Scientist: The target is a DUF722 domain-containing protein: MNLRAEYGYLIKALREYPFTKQVERRIEEIHCPVAKNGNDPNWWIRPQNFTKDPQVLTHLIQLECDPLLSKWRRQYKAITEMIEETDSVHWKIIKAVYIHNELTVEGALNRYGNGEKTYGYKNIIRPFFEKLEQKIDVIAANERINISFAEK

The starting design is a 68-residue minibinder: SEEIVEAAREMLERVKKNNDIDRGFLLLTYVIYLIRVLKLDEEVKRKLEEIKEEVERFLYERHYKRNQ

The predicted pose of the binder on its target:
Amino acid sequence: MNLRAEYGYLIKALREYPFTKQVERRIEEIHCPVAKNGNDPNWWIRPQNFTKDPQVLTHLIQLECDPLLSKWRRQYKAITEMIEETDSVHWKIIKAVYIHNELTVEGALNRYGNGEKTYGYKNIIRPFFEKLEQKIDVIAANERINISFAEK
Amino acid sequence: SEEIVEAAREMLERVKKNNDIDRGFLLLTYVIYLIRVLKLDEEVKRKLEEIKEEVERFLYERHYKRNQ
């Protein structure tokens, strides 16, 4: 019933995907360095490979650690995986209802699906948002493990 | 400055080889910063713009297949 209220933050993420505008704006806003102990990350992509200039290096580390950029990176990966893993008809329903606001749930199910409103919510829509939420949580948990391991 | 372009190129090739989505996104943020914030030679910026476009193709082509 209140999926838009319950999953509003995910609906926003779906609409902002692939986050191009948000990323570009945020990079232009970041101009104050955050002092940070510069342990070598465990990642093969590292800011140190671009420059030895300490100020530029500090800014690249800030991009890697920025909470908003990190959030969009996680959301981007999760949504990309959902698009690849979700039945194409189910994905069309999600796009029409929640991204483009072109159809009601009933309208989208009539046009693309083969079930009634209750079936669509229970078997298509809610599982989609639950899985998307779980993917974001798993990606965030894995990042914390990797950061902790690199700091050692 | 040419070292920056070579580094970005090597990272892009590894991102593609590993099919690493979040590292591709991270590389995009670095390349945007290098282009827009640093005072780089125009030839270096142009080469970085080419790399940015390749990173964007790697990232965005994945969802356009399913979106279209």
């Amino acid at each position: 019933m209140n999926l838009r209220a319950e999953y509003g933050y995910l609906i926003k993420a779906l609409r902002e995907y692939p986050f191009t505008k948000q990323v570009e704006r945020r990079i232009e806003e970041i101009h104050c360095p955050v002092a940070k102990n510069g342990n070598d990350p465990n990642w093969w992509i590292r800011p140190q490979n671009f420059t030895k200039d300490p100020q530029v290096l500090t800014h690249l580390i800030q991009l890697e650690c920025d909470p908003l950029l990190s959030k969009w990176r996680r959301q981007y990966k999760a949504i990309t995986e959902m698009i690849e893993e979700t039945d194409s008809v189910h994905w069309k329903i999600i796009k029409a209802v929640y991204i483009h606001n072109e159809l009601t749930v009933e309208g989208a199910l009539n046009r693309y699906g083969n079930g009634e409103k209750t079936y669509g919510y229970k078997n298509i829509i809610r599982p989609f948002f639950e899985k998307l939420e779980q993917k974001i949580d798993v990606i965030a948990a894995n990042e914390r493990i990797n950061i902790s391991f690199a700091e050692k | 400055s040419e070292e920056i372009v070579e580094a970005a190129r090597e990272m892009l090739e590894r991102v593609k080889k590993n099919n690493d989505i979040d590292r591709g996104f991270l590389l995009l943020t670095y390349v945007i910063y290098l282009i827009r914030v640093l005072k780089l030679d125009e030839e270096v910026k142009r080469k970085l713009e080419e790399i940015k476009e390749e990173v964007e193709r790697f990232l965005y082509e994945r969802h356009y297949k399913r979106n279209q």

Where do they meet?

Colleague: Binder helix 1 lies against target Trp44 and Phe50. Helix 2 crosses a hydrophobic patch including target Val23, Leu60 and Leu63, edged by Glu24 and Glu28. Helix 3 reaches target Tyr76 and Glu84. Every structure and effect on binding here is a computational prediction, not a measurement.

Scientist: What does F25D+Y30F do in helix 2?

Colleague: It is predicted to diminish binding sharply, leaving no reliable pose. Binder Phe25 nestles against target Val23, Trp72, Arg73 and Tyr76, and binder Tyr30 against target Phe50, Leu60 and Leu63. Burying aspartate's charge seems costlier than losing a hydroxyl, but neither swap is isolated.

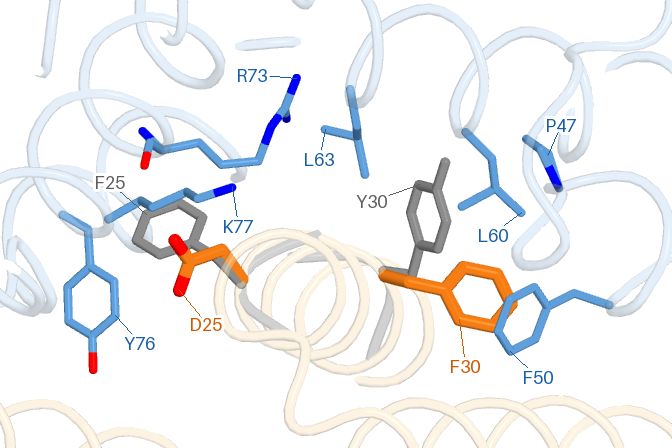
F25D+Y30F overlaid on the earlier pose near target Phe50 and Tyr76, with old side chains gray, new ones orange and target residues blue. Only one of the repeated predictions is pictured each time, with dashes for its possible hydrogen bonds; the text counts only contacts that most of the models share.

Scientist: And D20Y+Y33L?

Colleague: It scores far below the start, with no dependable placement. Binder Asp20, in a loop, only grazes target Trp44, whereas binder Tyr33 hydrogen-bonds to target His59 and rests against Ile27, Leu60 and Leu63. Leucine lacks that reach and hydroxyl, which may contribute.

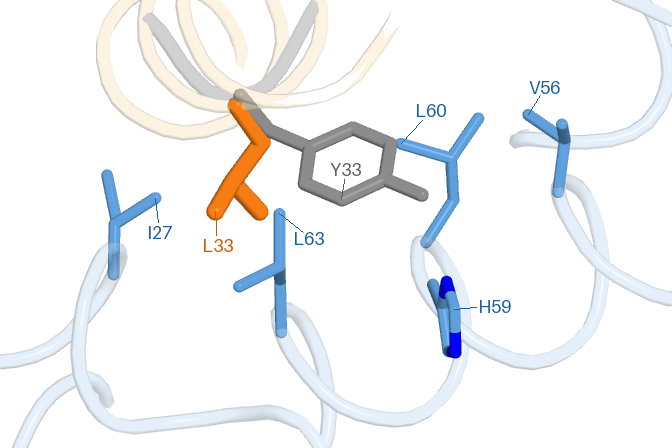
Y33L overlaid on the earlier pose, near target His59, Leu60 and Leu63.

Scientist: What about A7T+R36N?

Colleague: The modelled interface deteriorates badly, and the pose is uncertain. Threonine may crowd the spot where binder Ala7 meets target Asn49 and Phe50, while neutral asparagine cannot reproduce binder Arg36's salt bridges to target Glu24 and Glu28.

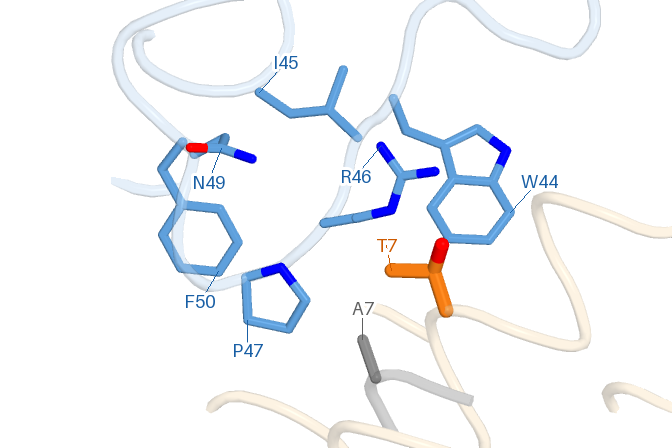
A7T beside target Asn49 and Phe50.

Scientist: How does L26N+L59M fare?

Colleague: It comes out ahead in the prediction and becomes the incumbent. In helix 2, Leu26 leans on target Glu64, while Asn26 just brushes target Arg73. In helix 3, Met59 loses a backbone hydrogen bond to target Tyr76 but still touches it and reaches Pro18. Binder Lys52 also gains a salt bridge to target Glu24. Either asparagine's polarity or methionine's flexibility might help.

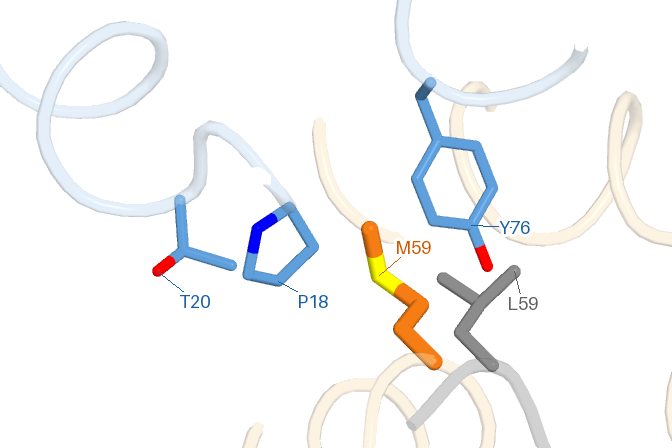
L59M among target Pro18, Thr20 and Tyr76.

Scientist: And L28A, in helix 2?

Colleague: The prediction is about level, so the incumbent stays. Alanine gives up leucine's contact with target Thr20, but binder Glu56 and Met59 now meet that residue, perhaps compensating.

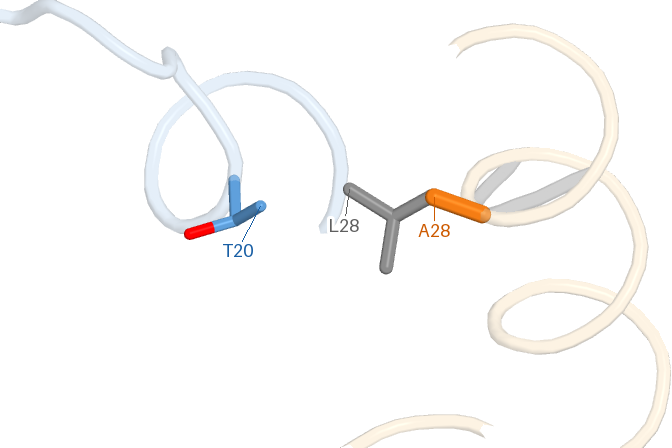
L28A beside target Thr20.

Scientist: What does R23A do?

Colleague: It is predicted to boost binding greatly and is carried forward. Early in helix 2, Arg23 lies against target Trp44, whereas alanine merely skims target Ile45. Binder Met59 gains target Thr20, but other contacts vanish, so contacts alone hardly explain the gain. Removing bulk or charge may ease the fit.

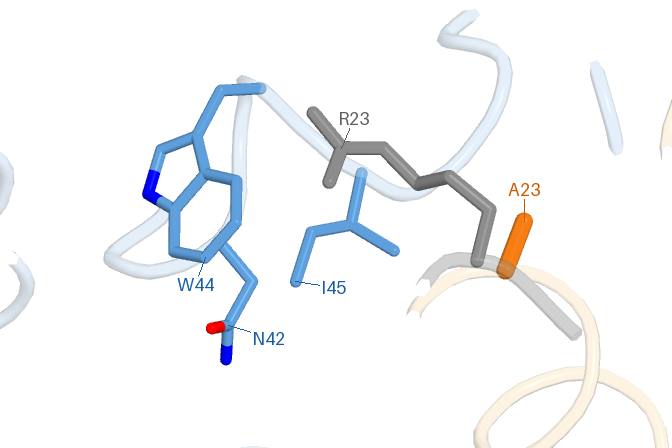
R23A near target Asn42, Trp44 and Ile45.

Scientist: And M11W, in helix 1?

Colleague: This candidate scores below the incumbent. Tryptophan keeps methionine's contacts with target Pro47 and Phe50 and adds Arg46, but binder Thr29 and Arg62 lose target Val23 and Thr80, respectively. The large ring may unsettle packing elsewhere.

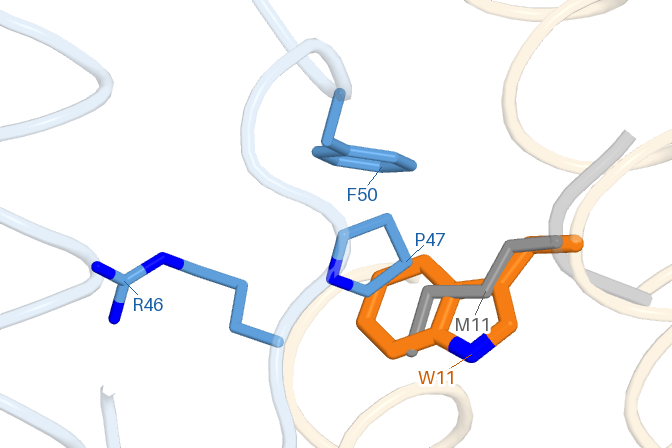
M11W against target Arg46, Pro47 and Phe50.

Scientist: What comes of T29I+M59Q?

Colleague: Predicted binding is essentially unchanged, and the incumbent remains. Binder Ile29 trades target Val23 for Ile27 and Leu63. Binder Gln59 hydrogen-bonds to target Tyr76 but surrenders methionine's contacts with Pro18 and Thr20. The gains and losses may cancel.

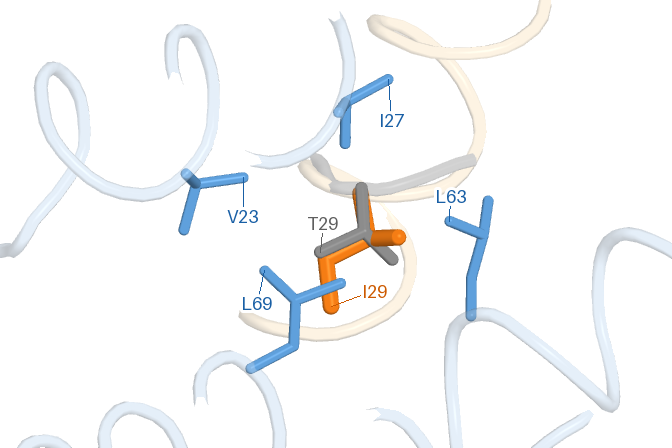
T29I among target Val23, Ile27 and Leu63.

Scientist: How about A7I+L38K?

Colleague: It is predicted to destabilize the complex severely. Binder Ile7 still meets target Phe50. In the binder's loop, Leu38 scarcely reaches target Val56, while Lys38 rests on it and forms a salt bridge with target Asp53. Those contacts don't explain the decline, though isoleucine may be too bulky.

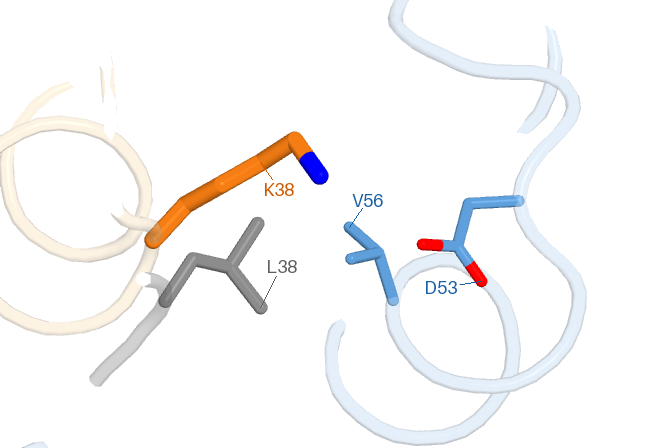
L38K near target Asp53 and Val56.

Scientist: And I4E+A7F, both in helix 1?

Colleague: That falls far behind in the prediction. Binder Ile4 and Ala7 both touch target Phe50; afterward, Glu4 has no stable partner and Phe7 meets target Asn49 instead. Losing nonpolar cover on the target's ring is a plausible cause.

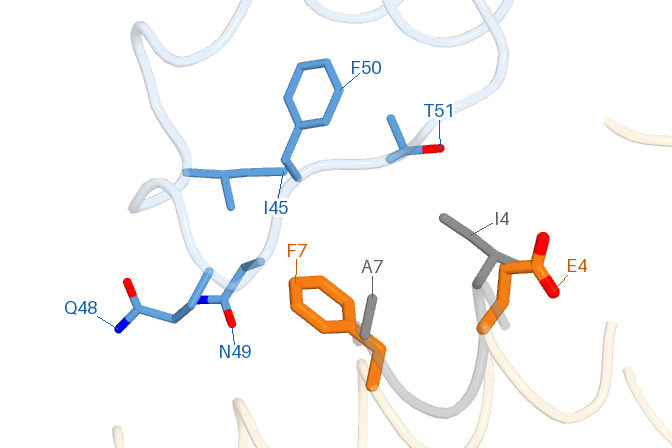
I4E+A7F around target Asn49 and Phe50.

Scientist: What happens with R14E+R62Y?

Colleague: The modelled interface deteriorates greatly. In helix 1, Arg14 grazes target Pro47, and glutamate makes no lasting contact. In helix 3, Tyr62 replaces arginine's salt bridge to target Glu84 with a hydrogen bond. Both swaps make the binder more negative, which may suit this site's acidic residues poorly.

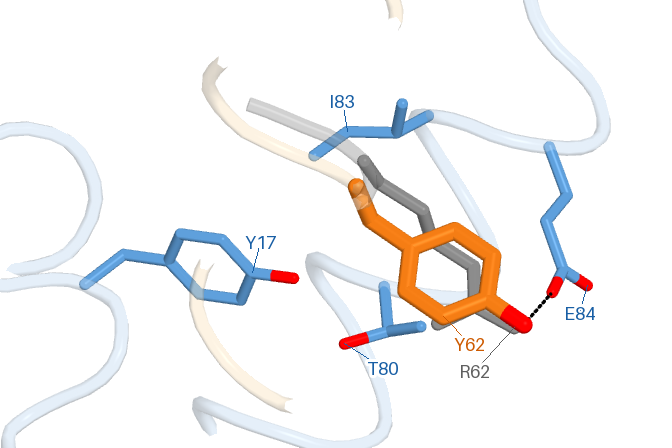
R62Y beside target Thr80 and Glu84.

Scientist: And F25H+L28F?

Colleague: It scores far below the incumbent. Binder His25 retains target Arg73 and Tyr76 but loses Val23 and Trp72, while binder Phe28 keeps target Thr20 and adds Val23. As with aspartate, a more polar residue seems a poor substitute for binder Phe25, although the partner swap could contribute.

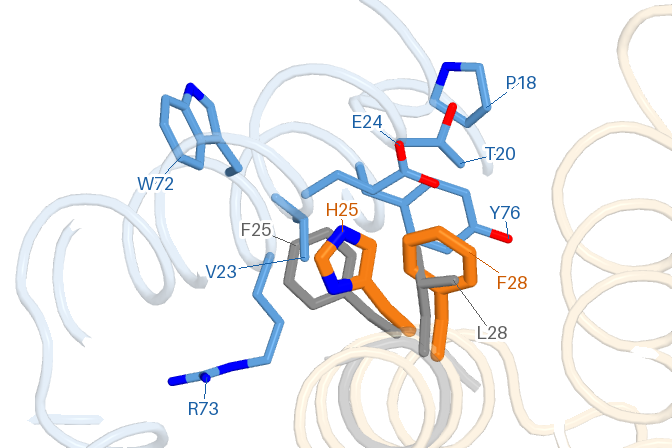
F25H+L28F near target Thr20, Val23, Trp72 and Tyr76.

Scientist: What about A23M+E56V?

Colleague: It is predicted to diminish binding. Binder Met23 loses alanine's faint contact with target Ile45. In helix 3, Val56 removes a negative charge near target Glu24 but hardly reaches target Thr20, which binder Met59 loses. Renewed bulk at binder position 23 might outweigh the reduced repulsion.

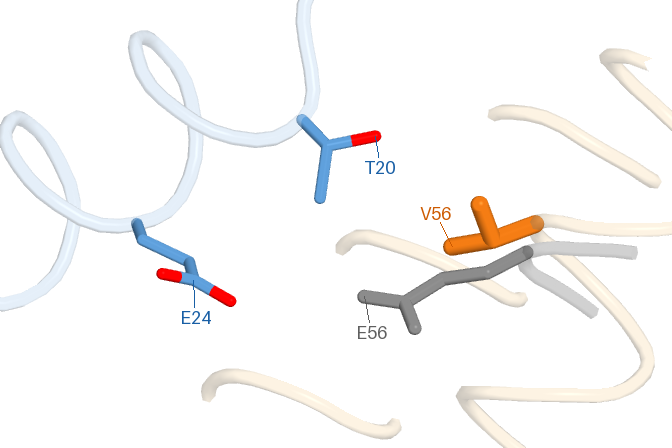
E56V near target Thr20 and Glu24.

Scientist: How does R14E+H63P do?

Colleague: It comes out far behind in the prediction, with a shifted pose. Binder Glu14 again lacks a steady partner, and binder position 63 moves from target Tyr17 to Ile83. Proline may distort helix 3, consistent with binder Met59 leaving target Pro18 and Thr20.

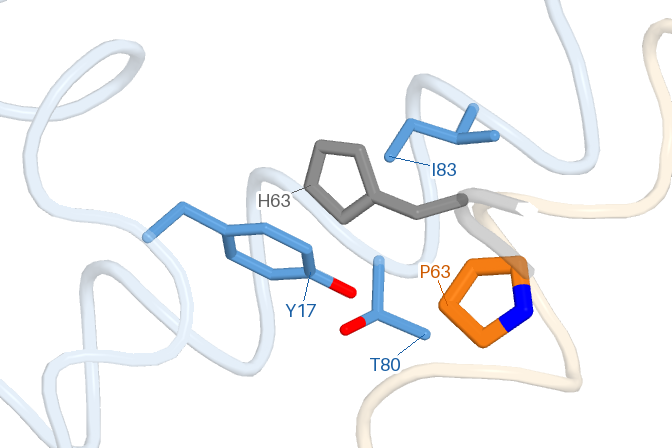
H63P near target Tyr17 and Ile83, with the old binder overlaid on the new pose.

Scientist: And R36E alone?

Colleague: Predicted binding diminishes sharply. The salt bridges to target Glu24 and Glu28 disappear, and the binder sits differently, its Glu36 touching target Leu68 and pairing with Lys71. The acidic patch probably repels the reversed charge.

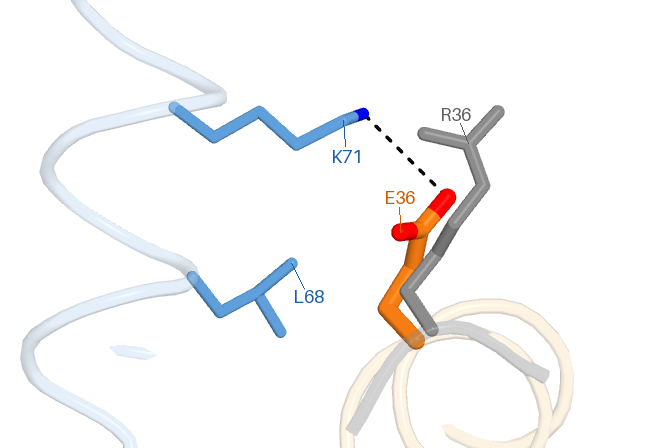
R36E near target Leu68 and Lys71, with the old binder overlaid on the new pose.

Scientist: What does I21V+D22E do at the start of helix 2?

Colleague: The modelled interface improves, making this the incumbent. Binder Val21 keeps target Tyr76 and Lys77 but releases Thr80. Binder Glu22 preserves aspartate's salt bridge to target Lys77 and adds contact with Arg73, despite lying near negatively charged Glu143. Binder Arg66 also gains a hydrogen bond to target Ile83's backbone. Together, the swaps may seat the helices better.

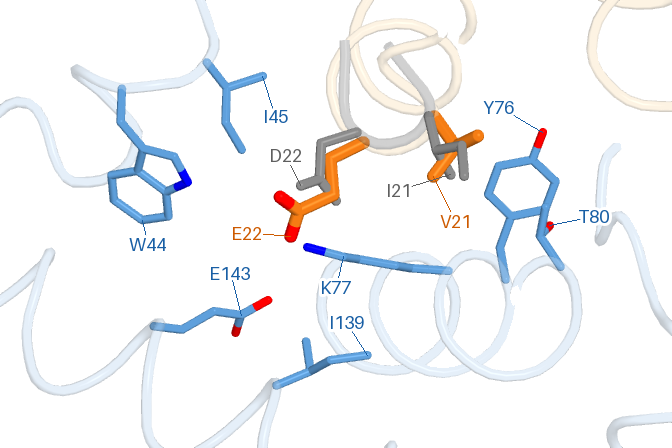
I21V+D22E near target Tyr76, Lys77, Thr80 and Glu143.

Scientist: And R36E+R62Y?

Colleague: That is predicted to destabilize the complex greatly, and the pose shifts. Both arginines' salt bridges go: binder Glu36 faces the like charge of target Glu28, and binder Tyr62 hydrogen-bonds to target Glu84. Given its earlier result alone, R36E may be enough to explain this.

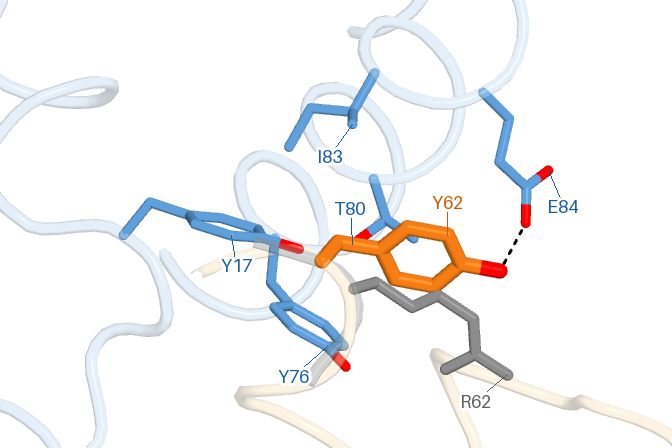
R62Y near target Thr80, Ile83 and Glu84.

Scientist: Which design is best overall?

Colleague: The one carrying I21V+D22E+R23A+L26N+L59M, which scores far above the start in the prediction: SEEIVEAAREMLERVKKNNDVEAGFNLLTYVIYLIRVLKLDEEVKRKLEEIKEEVERFMYERHYKRNQ

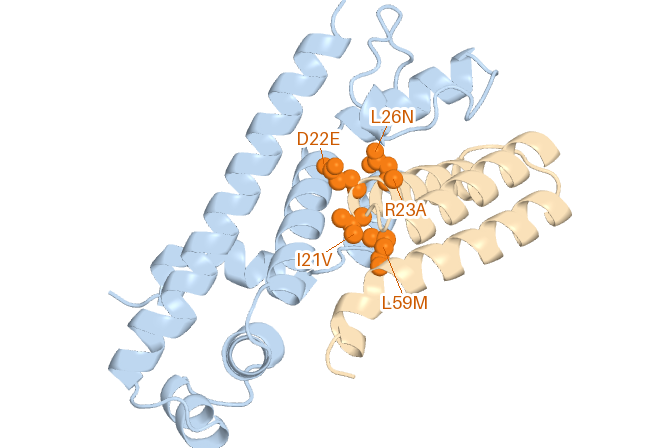
The final complex, with the target pale blue, the binder pale orange and changed side chains as orange spheres.

Scientist: So what does this target want from a binder?

Colleague: The predictions favor an aromatic face on helix 2: Phe25 against target Val23, Trp72 and Tyr76, Tyr30 against target Phe50 and Leu60, and Tyr33 hydrogen-bonded to target His59. They favor opposite charges around it, most clearly binder Arg36 with target Glu24 and Glu28, but also binder Glu22 with target Lys77 and binder Arg62 with target Glu84.

On the binder, small Ala23 has direct support, while Val21, Glu22, Asn26 and Met59 are supported only in pairs. Nonpolar Ile4, Ala7 and Met11 cover target Phe50.

The predictions disfavor an acid at binder position 36, tryptophan at 11 and long side chains at 23. Less certainly, since those swaps have partners, they discourage polar residues at 25, leucine at 33, enlarging 7 and proline in helix 3.